# Side-chain swaps in a nanobody against UPF0235 protein KGY41_05715

The starting design is a nanobody modelled against UPF0235 protein KGY41_05715 from Desulfovermiculus. Its CDR2 lies across target helices and loops, while CDR1 and CDR3 meet a lysine-bearing loop. Nothing here is measured: all structures and outcomes are computed.

Target sequence: MYKADQCIQPQSQGCQIRIWVQPGAKKTELAGLYQGCIKVRLKAPPVDNKANRELVAFLAHTLGLKPRHIRLTSGQNSRKKIFHIQMDAQPDVSSLRRALCP

Starting nanobody: EVQLVESGGGVVQPGGSLRLSCAASGSIASALNMAWYRQAPGKQRELVALILRFGLIVSADSVKGRFTISRVNAKDTVYLQMNSLRPEDTALYYCYMLKKEGGIDVDYWGQGTLVTVSS

Numbering is sequential along each chain, not by an antibody scheme. Each mutant is built on and compared with the template, the best design so far. Swaps are always in the binder.

(1) Valine goes in place of Leu56, a CDR2 residue resting on target Ser95 and Leu96. Predicted binding is improved, and this mutant becomes the template. Val56 keeps only the Leu96 contact, while binder Arg53 reaches target Leu63 and binder Ile57 gains a backbone hydrogen bond with target Asp92. The shorter side chain may let the backbones approach.

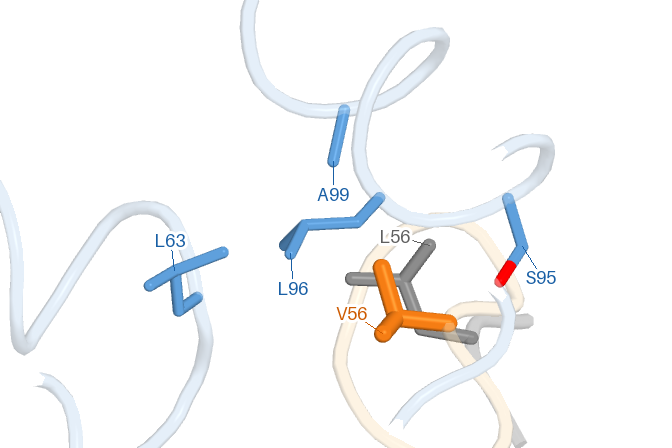
Valine in place of Leu56 near target Leu63, Ser95 and Leu96, with the old side chain gray, the new one orange and target residues blue. Dashes in these pictures mark polar contacts in a single prediction; the text goes by what most predictions agree on, which may be fewer bonds.

(2) Tyrosine stands in place of Phe54, which lies against target Thr62 and Ala99. Predicted binding is essentially unchanged, and the template stays. The ring keeps both partners, suggesting that the hydroxyl adds little.

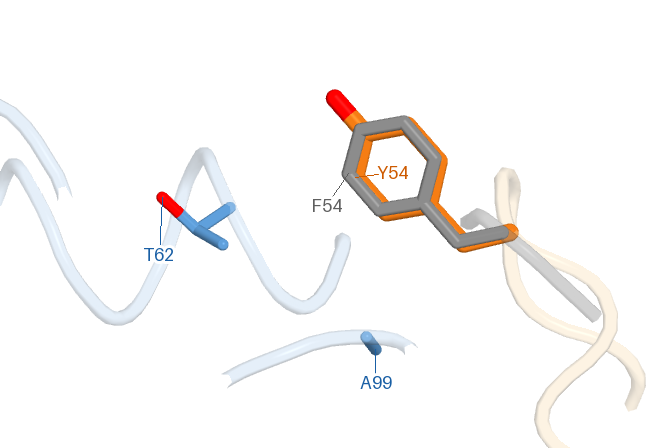
Tyrosine in place of Phe54, with target Thr62 and Ala99.

(3) This mutant has glutamate in place of Tyr96, a CDR3 residue grazing target Lys66. The swap is expected to reduce affinity greatly and is dropped. Glu96 makes no lasting target contact despite its complementary charge. The tyrosine may instead support the binder's own structure.

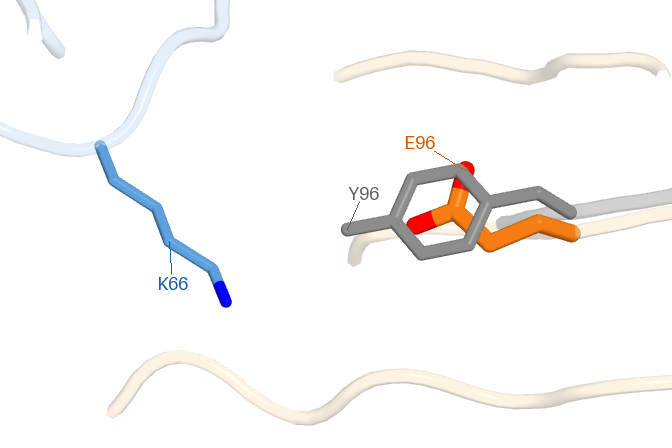
Glutamate in place of Tyr96, with target Lys66.

(4) Isoleucine in place of Val56 accompanies glycine in place of Val58. The former valine touches target Leu96, the latter target Met87, Ala89 and Pro91. With predicted binding about unchanged, neither swap is kept. Ile56 adds target Ala99, Gly58 makes only glancing contact, and binder Ser59 gains a backbone hydrogen bond with target Gln90. Such gains may offset the lost packing.

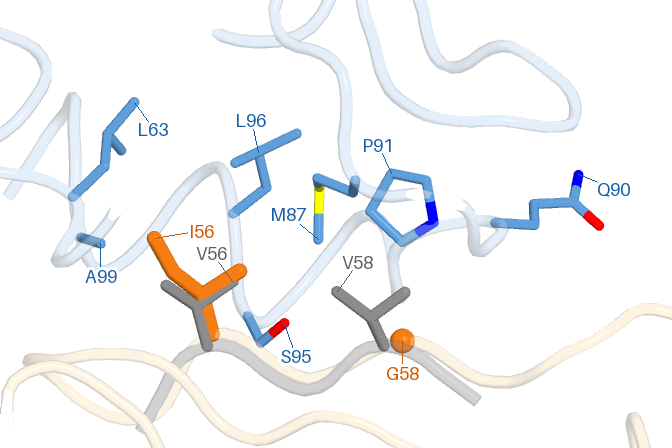
Isoleucine in place of Val56 and glycine in place of Val58, with target Met87, Pro91, Leu96 and Ala99.

(5) The swaps are lysine in place of Arg53 and asparagine in place of Phe54. Arg53 hydrogen-bonds to target His61 and Leu63, and Phe54 touches target Thr62 and Ala99. Predicted binding is about the same, so the template stands. Lys53 retains the His61 bonds, while Asn54 bonds to the backbone of target Thr62, perhaps compensating for the missing ring.

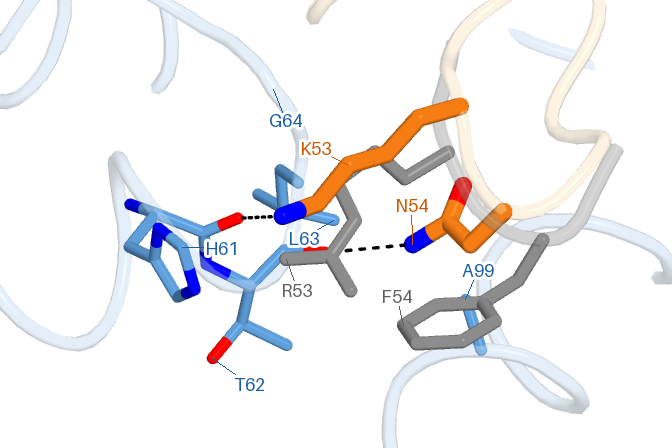
Lysine in place of Arg53 and asparagine in place of Phe54, with target His61, Thr62 and Ala99.

(6) Asparagine in place of Phe54, beside target Thr62 and Ala99, now comes with isoleucine in place of Tyr96, which brushes target Lys66. Predicted binding is reduced, and both are discarded. Asn54 again bonds to target Thr62, while Ile96 has no stable partner. Mutants 3 and 5 point toward the lost tyrosine as the cause, though neither swap is tested alone.

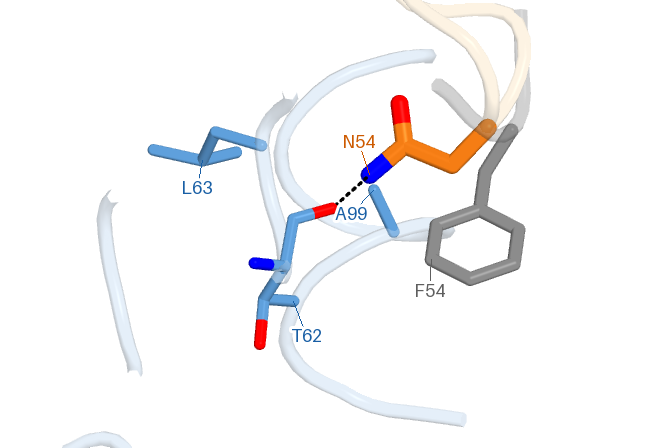
Asparagine in place of Phe54, with target Thr62, Leu63 and Ala99.

(7) Methionine goes in place of Val58, which sits on target Met87, Ala89 and Pro91. This is expected to enhance affinity and is carried forward. Met58 keeps those partners and adds target Gln90, which also gains hydrogen bonds with binder Ser59 and Lys64. A longer, flexible nonpolar side chain probably follows this loop more closely.

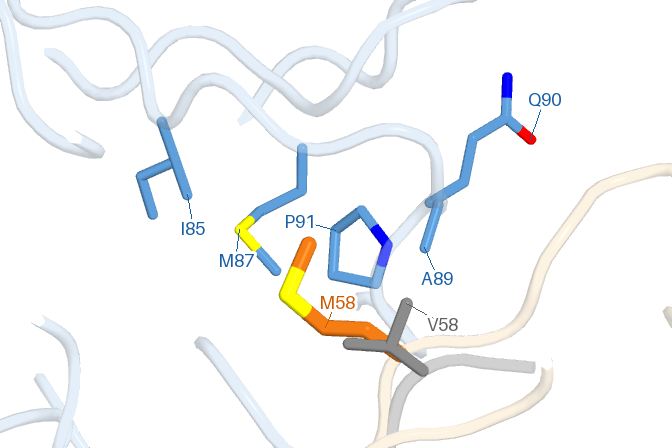
Methionine in place of Val58, with target Met87, Ala89, Gln90 and Pro91.

(8) In CDR3, glutamate stands in place of Lys100, which only skims target His61. Predicted binding is reduced, so lysine stays. Glu100 finds no lasting contact, and the binder shifts. Its Asp105 gains a salt bridge to target Lys66, but its Asn33 and Arg53 lose hydrogen bonds to the target backbone. The charge reversal may favor this displaced arrangement.

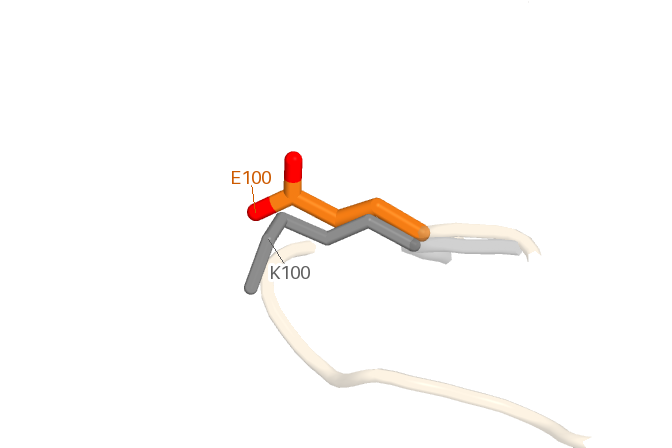
Glutamate in place of Lys100, with the old binder laid onto the new pose.

(9) Valine in place of Gly55 is paired with tryptophan in place of Val56. Gly55 grazes target Ser95, and Val56 rests on target Leu96. Predicted binding is sharply reduced, and the pair is dropped. The binder cannot be placed reliably. Added bulk may crowd the target helix or strain the CDR2 turn.

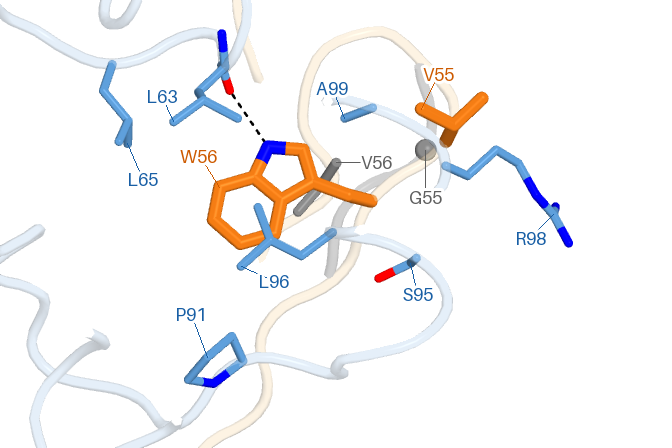
Valine in place of Gly55 and tryptophan in place of Val56, with target Ser95, Leu96 and Ala99.

(10) This mutant carries glutamine in place of Leu32, which touches target Gly64, and asparagine in place of Met58, which covers the target loop from Met87 to Pro91. Together they are expected to reduce affinity greatly, and neither is retained. No dependable complex emerges. Both put polar amides at packing positions, so either could be responsible.

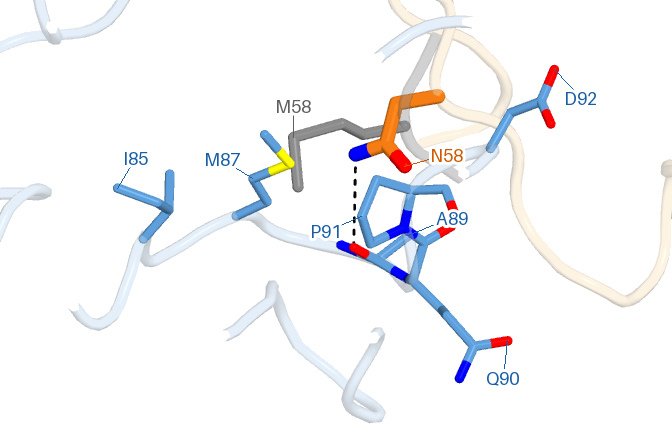
Asparagine in place of Met58, with target Met87, Ala89, Gln90 and Pro91.

(11) Isoleucine goes in place of Arg53, which hydrogen-bonds to target His61 and Leu63 and lies against target Gly64. Predicted binding is greatly reduced, and arginine stays. The binder's position becomes uncertain. Given that lysine is tolerated in mutant 5, this template seems to need a long, positively charged hydrogen-bond donor here.

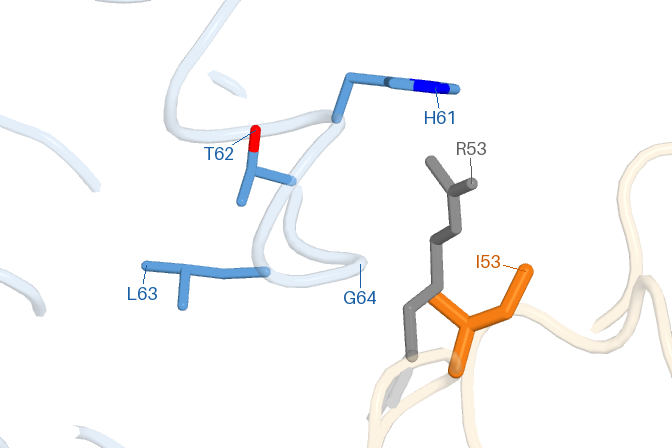
Isoleucine in place of Arg53, with target His61, Leu63 and Gly64.

(12) In CDR1, glycine stands in place of Asn33, which hydrogen-bonds to the backbone of target Gly64. A large reduction in affinity is expected, and the swap is discarded. The model yields no trustworthy placement, plausibly because glycine removes an anchoring amide and loosens the loop.

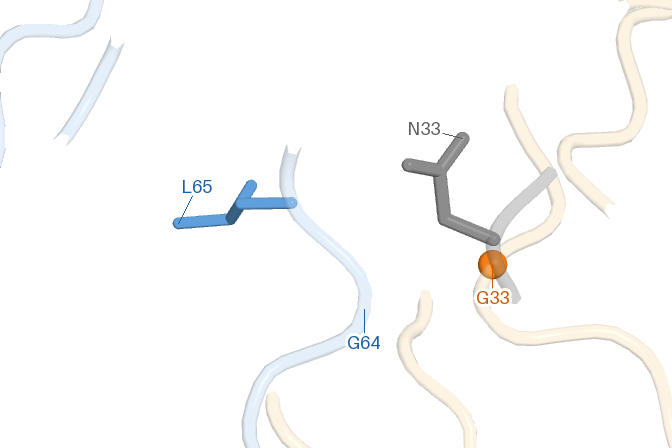
Glycine in place of Asn33, with target Gly64 and Leu65.

(13) Glycine in place of Leu52 comes with leucine in place of Val56. Leu52 contacts target Leu63 and Leu65, and Val56 contacts target Leu96. Predicted binding is improved, making this the template. Gly52 scarcely reaches the target, but Leu56 spans all three leucines, and binder Leu50 and Met58 also meet target Leu65. Binder Arg53 loses its bonds to the target backbone. Since valine outperforms leucine in mutant 1, glycine may make room for Leu56, though the swaps are not separated here.

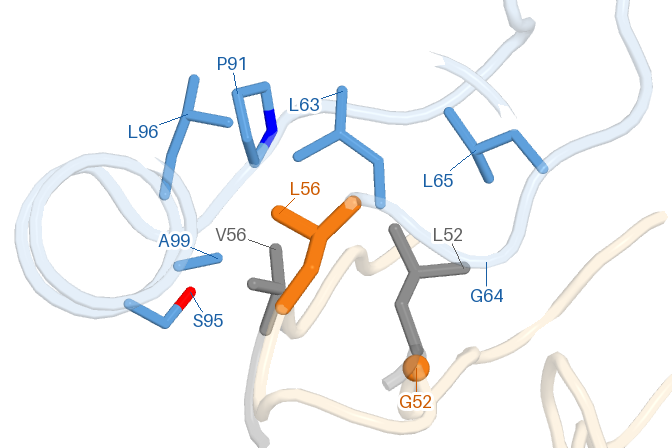
Glycine in place of Leu52 and leucine in place of Val56, with target Leu63, Leu65 and Leu96.

(14) Leucine goes in place of Val106, a CDR3 residue with no persistent target contact. Predicted binding is effectively unchanged, and valine remains. Leu106 likewise stays off the target, which probably explains the indifference, although binder Met58 loses touch with target Leu65.

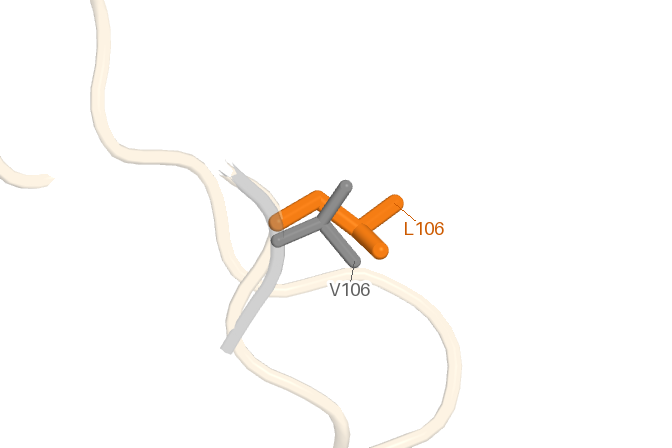
Leucine in place of Val106 in the binder.

(15) The swaps are threonine in place of Leu56, which spans the target leucines, and arginine in place of Asp107, which forms a salt bridge with target Lys66. They are expected to reduce affinity greatly and are dropped. No binding geometry is reliable. Threonine offers less nonpolar surface and arginine brings like charges together, so either may contribute.

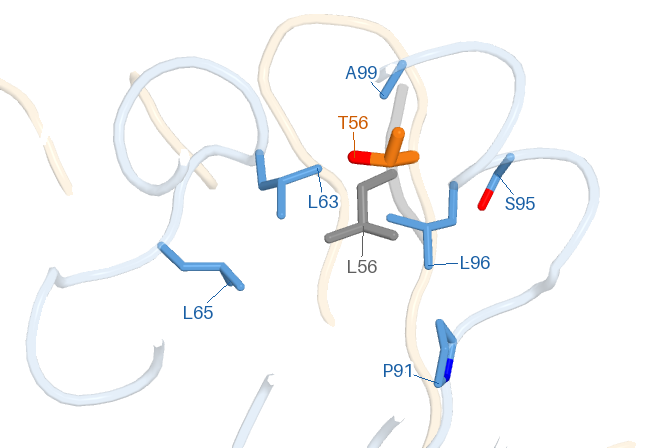
Threonine in place of Leu56, laid onto the template's pose, with target Leu63, Leu65 and Leu96.

(16) Valine stands in place of Ile57, whose backbone hydrogen-bonds to target Asp92 and Ser95. The swap leaves predicted binding about unchanged and is not adopted. Val57 keeps both bonds and also leans on target Ser95, consistent with a role played mainly by the backbone.

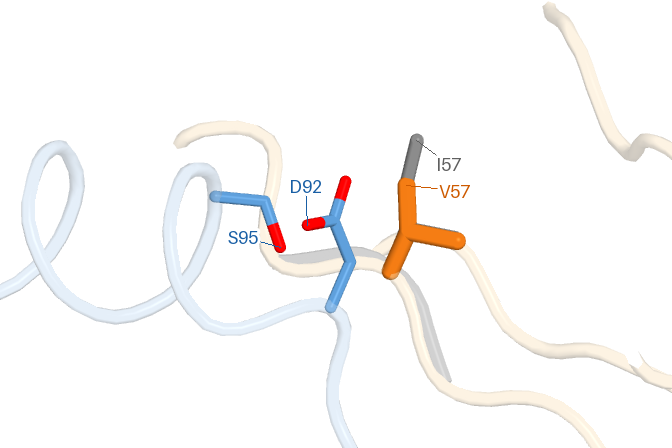
Valine in place of Ile57, with target Asp92 and Ser95.

(17) This mutant has asparagine in place of Ser59, whose backbone pairs with that of target Gln90. Expected affinity is similar, so serine stays. The hydrogen bond persists, presumably because it does not involve the side chain, while binder Met58 loses its contact with target Leu65.

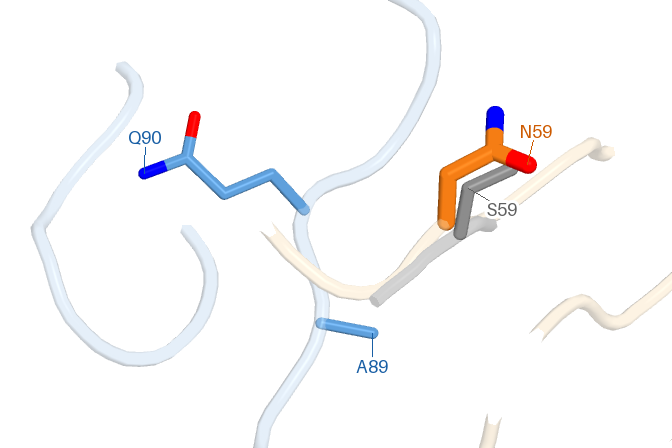
Asparagine in place of Ser59, with target Ala89 and Gln90.

(18) Phenylalanine in place of Leu56, on the target leucines, accompanies arginine in place of Asp107, the partner of target Lys66. Predicted binding is greatly reduced, and the template stands. The binder has no credible placement. The charge reversal shared with mutant 15 is a plausible cause, but the ring may also fit poorly.

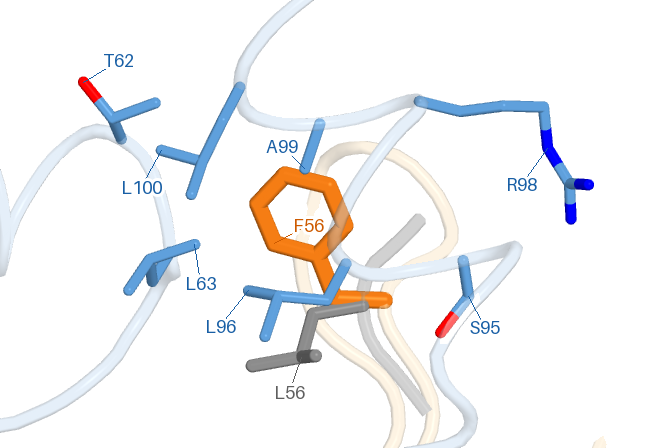
Phenylalanine in place of Leu56, laid onto the template's pose, with target Leu63, Leu96 and Ala99.

## Final design

Mutant 13 is the best overall, with a confidently modelled interface and predicted binding greatly improved over the start. It carries glycine in place of Leu52 and methionine in place of Val58, with position 56 back at leucine.

Final nanobody: EVQLVESGGGVVQPGGSLRLSCAASGSIASALNMAWYRQAPGKQRELVALIGRFGLIMSADSVKGRFTISRVNAKDTVYLQMNSLRPEDTALYYCYMLKKEGGIDVDYWGQGTLVTVSS

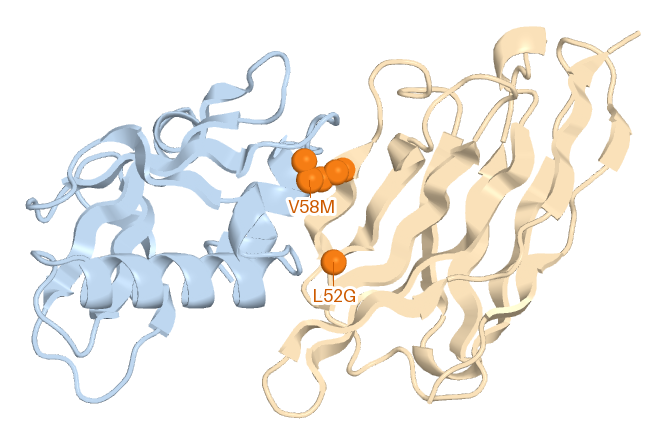
The final complex, with the target pale blue, the binder pale orange and side chains that differ from the start as orange spheres.

The predictions favor a nonpolar CDR2 surface over target Leu63, Leu65 and Leu96, supplied by binder Leu50 and by Leu56 paired with Gly52. Binder Met58 extends it over the target loop from Met87 to Pro91. Binder positions 57 and 59 provide backbone hydrogen bonds and accept conservative swaps, and position 54 also tolerates change. Around this core, the predictions favor binder Leu32 and the Asn33 amide at target Gly64, and binder Leu98 and an acidic residue 107 at target Lys66.

The single swaps argue against removing the Asn33 side chain or placing glutamate at binder position 96 or 100. Isoleucine at 53 is also disfavored, although Arg53 is not a main contact in the final design. Evidence from paired swaps is less certain, but cautions against added bulk at binder 55 and 56, polar residues at 32, 56 and 58, and positive charge at 107.